User: How does a nanobody grip a surface made largely of loops, where greasy side chains, charges and exposed backbone lie side by side? The target is a Marinomonas CDP-6-deoxy-L-threo-D-glycero-4-hexulose-3-dehydrase reductase, possibly just one domain of it.

Target: MNMNNKRISLQQGTSEKHFPATEESILEVLIAHSVPIKHACQNGTCGICLTPLITGEIDYGSRQPRGLSDKEQAAGYFLPCIAKCKTDIRIGPPKVKVHR

Starting nanobody: QVQLVESGGGLVQTGDSLRLSCAASGRLDSIAIMGWFRQAPGKERELVAAIRLIDGDTYYADFAKGRFTISRDNAKNMLYLRMSSLKPEDTAVYYCAAIEPVPSGGTLRNLYYWGQGTQVTVSS

The two are predicted to dock like this:
Amino acid sequence: MNMNNKRISLQQGTSEKHFPATEESILEVLIAHSVPIKHACQNGTCGICLTPLITGEIDYGSRQPRGLSDKEQAAGYFLPCIAKCKTDIRIGPPKVKVHR
Amino acid sequence: QVQLVESGGGLVQTGDSLRLSCAASGRLDSIAIMGWFRQAPGKERELVAAIRLIDGDTYYADFAKGRFTISRDNAKNMLYLRMSSLKPEDTAVYYCAAIEPVPSGGTLRNLYYWGQGTQVTVSS
Repeated sequence: MNMNNKRISLQQGTSEKHFPATEESILEVLIAHSVPIKHACQNGTCGICLTPLITGEIDYGSRQPRGLSDKEQAAGYFLPCIAKCKTDIRIGPPKVKVHR
Repeated sequence: QVQLVESGGGLVQTGDSLRLSCAASGRLDSIAIMGWFRQAPGKERELVAAIRLIDGDTYYADFAKGRFTISRDNAKNMLYLRMSSLKPEDTAVYYCAAIEPVPSGGTLRNLYYWGQGTQVTVSS
């Protein structure tokens, strides 16, 4: 199994938790560590997994973040369900939006 | 196109408080996050605290929690870091940063704008 050696740091309230990135999406890593995050489509369409990116870079690969509006991107949000770490990242608590 | 000018650093003693200031100017409409980073000699630059401009949410590194407070004056485009209970390990150059999210070829990058840095030295 290929470890990409990147770290995900999650700020929740007054605590910060750290998880190793894997070959799976950031969503899968968060779910595997019991982080509360809502998800539905898991293909970037609905945007329910919306999460703040504080520092670092992510890669959507060939996927398109269709559920991420231009305003959300400009405010520093991303979609973990189709994203992998390109660098160590620091994220805030996942936001919830109602898909229409 | 973003200019950041830090001030307020200096030599202080263990247990002292200090407030850093950062004046921001230029094209700020694309900036999502402002923050403070620090770099001690021989170490990599590390996040101290950040604030998301759209909603005011704050984020702190573990070493900063309970001791440091980031705040922002929107009307003056000023960013502050109030540091209390300073320790010798807080000795570093402190940098103001503005962070612009930029999509590029299937990635989402953060483009950083940096100030010149201000030295904080904490003696025992």

Model: It has to cover nonpolar patches while giving partners to the polar groups it buries. All structures and outcomes here come from computation, not from measurements of affinity. Numbering is sequential along each chain, with no antibody scheme. Each step mutates the binder and is compared with the parent, the best design so far.

User: What does Thr107 to Ile do in CDR3?

Model: It is predicted to improve binding, and it joins the parent. Either residue rests against target Asp59 and Lys86. Isoleucine keeps the branched shape but replaces the hydroxyl with hydrocarbon, which probably suits the carbon stems of those charged side chains.

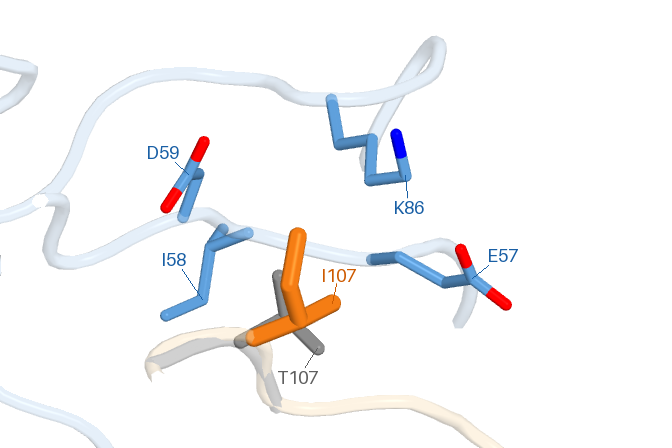
Thr107 to Ile near target Asp59 and Lys86, with the old side chain gray, the new one orange and target residues blue. Only one of the repeated predictions is pictured each time, with dashes for its possible hydrogen bonds; the text counts only contacts that most of the models share.

User: And Arg52 to Leu in CDR2, with Ile107 to Thr?

Model: Predicted affinity is about the same, so the parent stays. Leucine keeps arginine's contact with target Pro52 and Tyr77 but loses its hydrogen bond to the target's Ala75 backbone, while binder Ile54 reaches Tyr77. Thr107 touches the same neighbors as before. The two mutations may offset each other.

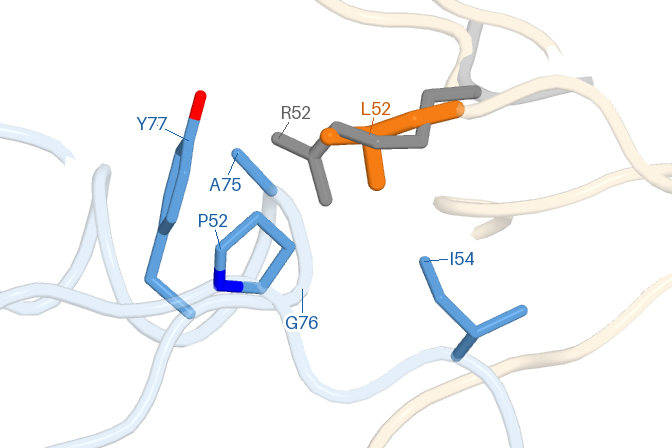
Arg52 to Leu near target Pro52, Ala75 and Tyr77.

User: What about Tyr59 to Phe in CDR2?

Model: Computed binding hardly moves, and the tyrosine stays. The ring still lies against target Gln11 and Ile54 and adds contact with Gly92, so the hydroxyl seems dispensable.

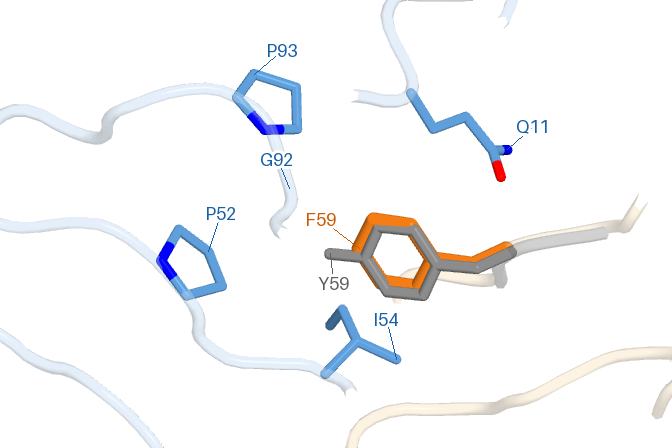
Tyr59 to Phe near target Gln11, Ile54 and Gly92.

User: Ile54 to Leu in CDR2, together with Arg109 to Asn in CDR3?

Model: The pair comes out behind in the prediction. Leucine touches target Ala75 as isoleucine does. Asparagine stays beside target Glu57 but, being neutral, loses arginine's salt bridge. That is a plausible cost, though neither mutation is tested alone.

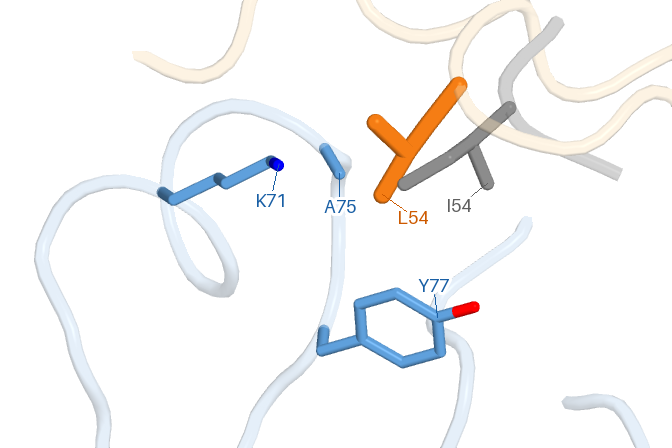
Ile54 to Leu near target Ala75 and Tyr77.

User: How does Pro103 to Leu fare in CDR3?

Model: It is predicted to stabilize the complex and is carried forward. Proline touches only target Gln73, whereas leucine also reaches the target's Tyr60. That added nonpolar contact probably outweighs binder Ile107 slipping away from target Asp59.

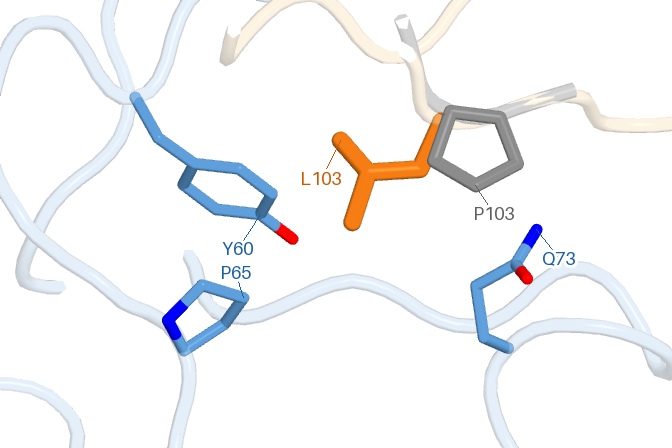
Pro103 to Leu near target Tyr60 and Gln73.

User: Ile33 to Glu in CDR1, with Arg109 to Tyr?

Model: Predicted affinity is far lower. Glutamate brings a charge against the target's nonpolar Ile54, where isoleucine is a natural match, and tyrosine touches target Glu57 without a salt bridge. Binder Lys65 and Asn110 also lose hydrogen bonds to target backbone. Either mutation could be responsible.

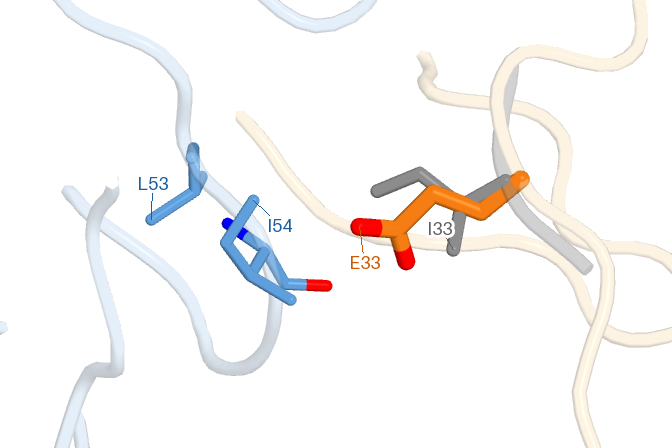
Ile33 to Glu near target Leu53 and Ile54.

User: Ala32 to Tyr in CDR1, plus Arg52 to Tyr?

Model: Computed binding goes down sharply. Tyr32 keeps alanine's contact with target Ala75, adds Gly76 and hydrogen bonds to the Leu53 backbone. Tyr52 bonds to the target's Leu53 and Gly76 backbone, replacing arginine's bonds to Ala75 and Tyr77. Meanwhile binder Pro101, Leu108 and Asn110 lose contacts, suggesting that the bulky rings displace CDR3.

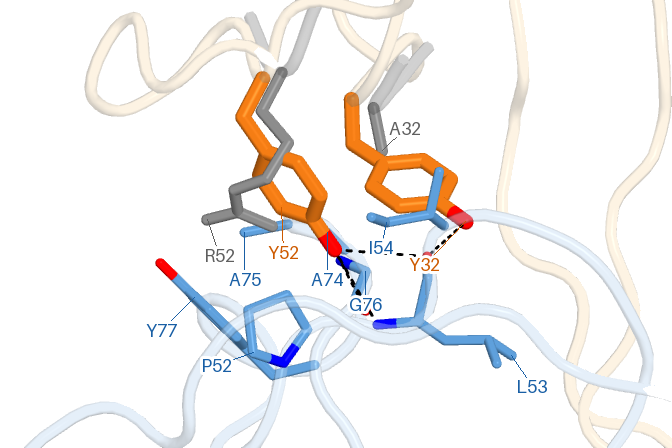
Ala32 to Tyr and Arg52 to Tyr near target Leu53, Ala75, Gly76 and Tyr77.

User: What if Arg52 to Tyr comes with Tyr59 to Asn?

Model: That is predicted to impair binding severely. The parent's Arg52 lies against target Pro52, Ile54 and Tyr77, and its Tyr59 against Gln11 and Ile54. The mutant has no reliable modelled arrangement, so there are no new contacts to explain the loss.

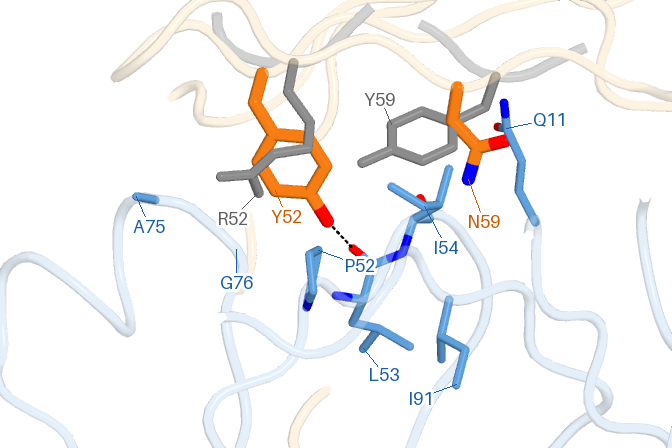
Arg52 to Tyr and Tyr59 to Asn near target Gln11, Pro52 and Ile54.

User: And Tyr59 to Lys alone?

Model: It falls far behind in the prediction, with the binder's placement left uncertain. A flexible, charged chain may be a poor substitute for a ring against target Gln11 and Ile54.

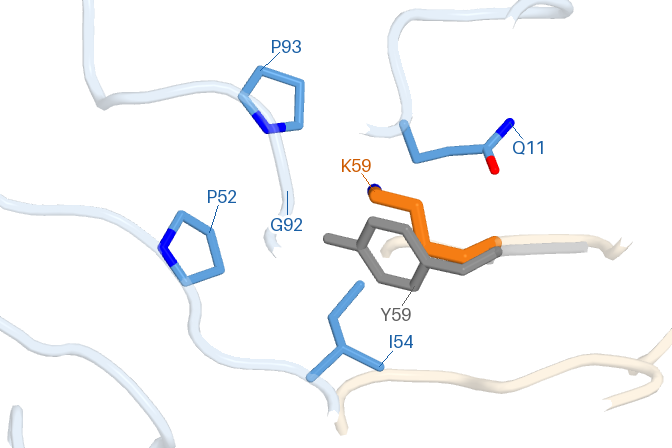
Tyr59 to Lys near target Gln11 and Ile54.

User: Tyr59 to Met?

Model: This is predicted to destabilize the complex greatly. Methionine still touches target Gln11 and Ile54, but binder Arg52 loses its bond to the target's Ala75 backbone and sits near the like charge of target Lys95. Being nonpolar is apparently not enough here.

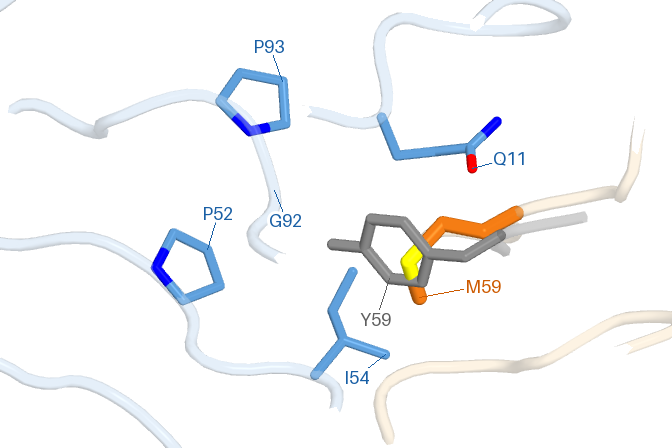
Tyr59 to Met near target Gln11, Pro52 and Ile54.

User: Tyr59 to Asn, this time with Leu108 to Gln in CDR3?

Model: Predicted affinity is essentially unchanged, and neither is kept. Asn59 retains the ring's neighbors and adds a hydrogen bond to target Arg90. Gln108 preserves leucine's contacts with target Leu53 and Ile58, loses Gln73, and bonds to target Tyr60 and the Tyr77 backbone. These polar partners may compensate for the lost nonpolar surface.

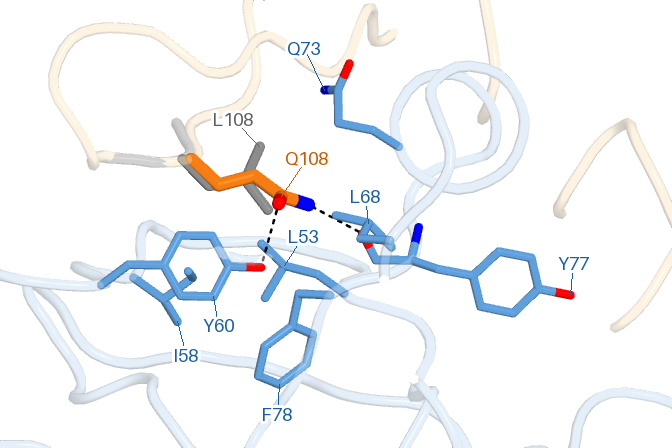
Leu108 to Gln near target Leu53, Ile58, Tyr60 and Tyr77.

User: Thr58 to Ser in CDR2, with Pro101 to Tyr in CDR3?

Model: They come out level in the prediction, leaving the parent in place. Either residue at 58 only grazes target Gln11. Tyr101 gives up proline's contacts with target Gln73 and Ala74 for hydrogen bonds to the Leu53 and Ile54 backbone, while binder Arg109 loses its salt bridge. Gains and losses seem to cancel.

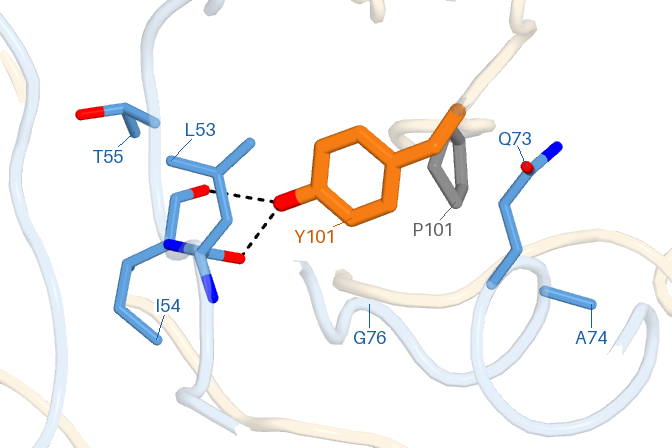
Pro101 to Tyr near target Leu53, Ile54, Gln73 and Ala74.

User: Val102 to Ile in CDR3?

Model: Computed binding holds steady, and valine stays. Both side chains merely brush target Gln73, so the extra carbon has little to cover.

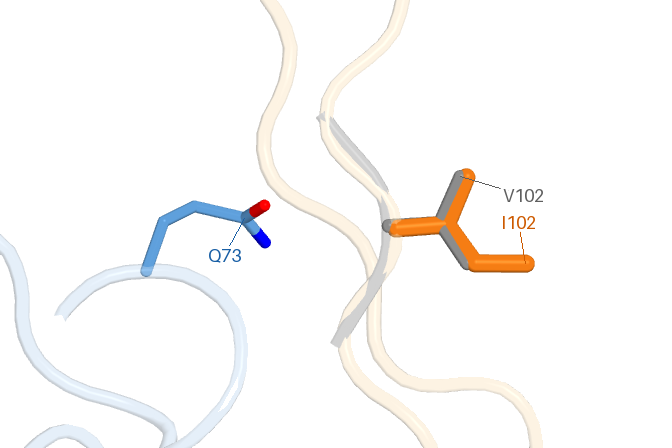
Val102 to Ile near target Gln73.

User: Gly106 to Asp, in the same loop?

Model: It is predicted to leave binding much as it is, and is not adopted. The backbone hydrogen bond to target Tyr60 survives. Aspartate adds contact with target Gly61 but approaches the negative Asp59, perhaps an even trade.

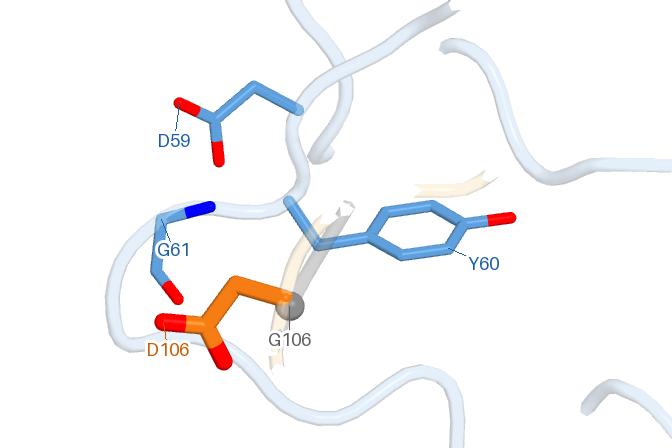
Gly106 to Asp near target Asp59, Tyr60 and Gly61.

User: Leu103 to Asn?

Model: Predicted affinity is lower. Asparagine hydrogen bonds to target Gln73 but gives up leucine's packing there and against target Tyr60, and binder Pro101 loses its backbone bond to Gln73. As with proline, failing to cover the aromatic ring appears costly.

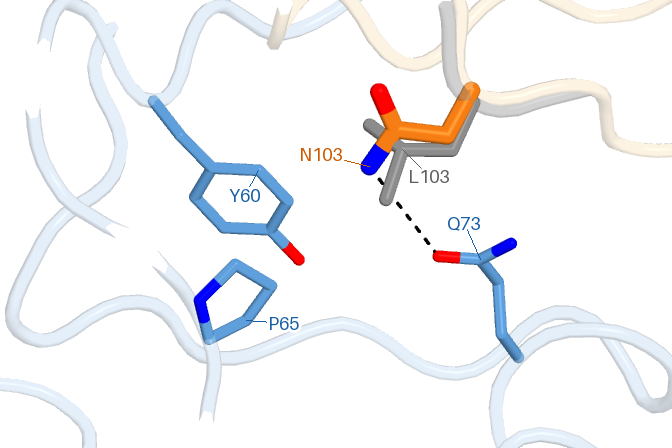
Leu103 to Asn near target Tyr60 and Gln73.

User: Val102 to Ala?

Model: The computed result is a tie, so the parent stands. Alanine drops valine's faint contact with target Gln73. With larger and smaller side chains both tolerated, this position seems to contribute little.

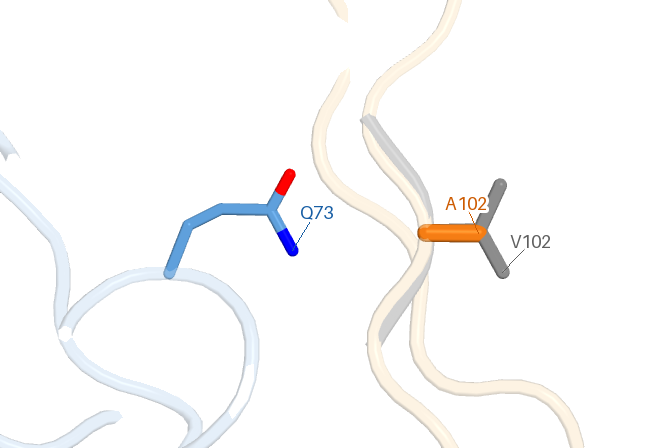
Val102 to Ala near target Gln73.

User: Ala32 to Tyr by itself?

Model: Computed binding goes down. Tyrosine touches only target Ala75, as alanine does, while binder Pro101 and Leu108 lose contacts with target Gln73 and binder Arg109 loses its salt bridge. The bulk probably unsettles CDR3.

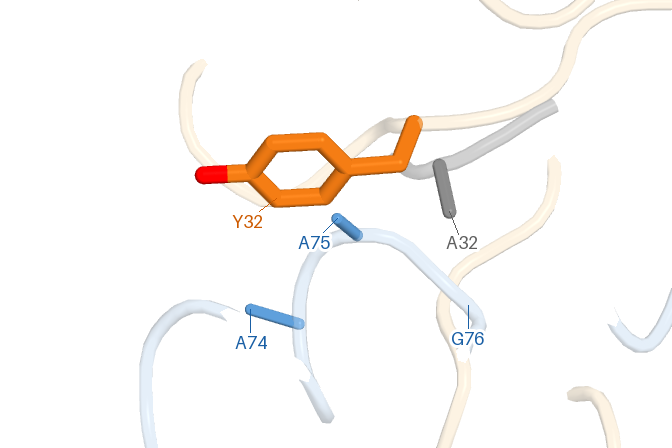
Ala32 to Tyr near target Ala74, Ala75 and Gly76.

User: Ile33 to Leu, with Asn110 to Gln in CDR3?

Model: The pair comes out ahead in the prediction and is kept. Leucine maintains the nonpolar contact with target Ile54. Glutamine loses asparagine's hydrogen bond to the target's Gly56 backbone and only skims that stretch, while binder Ile107 regains target Asp59. These contacts do not clearly explain the gain, and neither mutation can be credited alone.

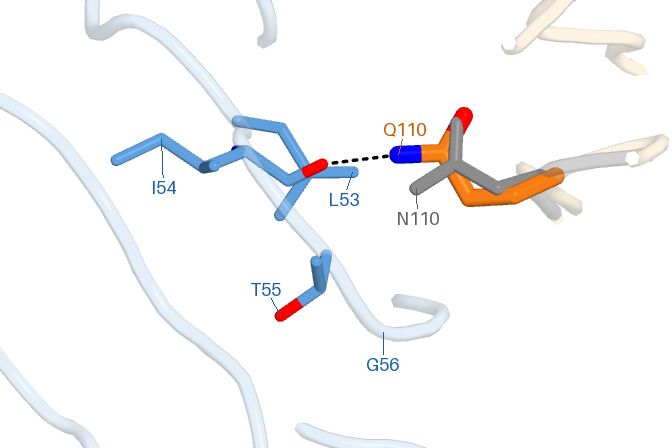
Asn110 to Gln near target Leu53, Ile54, Thr55 and Gly56.

User: Which design is best overall, and what does this target want?

Model: The best combines Ile33 to Leu, Pro103 to Leu, Thr107 to Ile and Asn110 to Gln. Its interface is confidently modelled, and its predicted affinity is far higher than that of the starting nanobody.

Final nanobody: QVQLVESGGGLVQTGDSLRLSCAASGRLDSIALMGWFRQAPGKERELVAAIRLIDGDTYYADFAKGRFTISRDNAKNMLYLRMSSLKPEDTAVYYCAAIEPVLSGGILRQLYYWGQGTQVTVSS

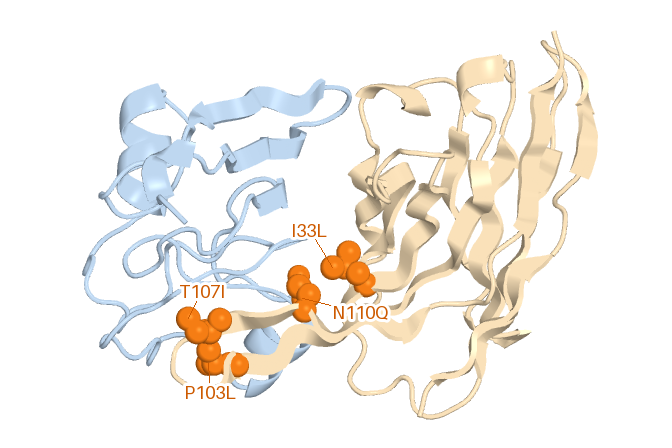
The final complex, with the target pale blue, the binder pale orange and side chains that differ from the start as orange spheres.

The predictions favor nonpolar side chains at binder 103, reaching target Tyr60, and at 107, along target Asp59 and Lys86. Between them and beside them, binder 106 and 108 pair their backbone with target Tyr60 and Ile58. Around target Ile54, the favored design has an aliphatic residue at binder 33 and an aromatic ring at 59, although asparagine at 59 is tolerated alongside Gln108. It also keeps the salt bridges from binder Asp55 and Asp57 to target Lys95, which go untested, and from binder Arg109 to target Glu57.

Binder 102 is permissive, while 32 does better as alanine than as tyrosine. The predictions disfavor lysine or methionine at 59 and asparagine at 103. Glutamate at 33, tyrosine at 52 and replacements for Arg109 also look worth avoiding, though that evidence comes only from paired mutations.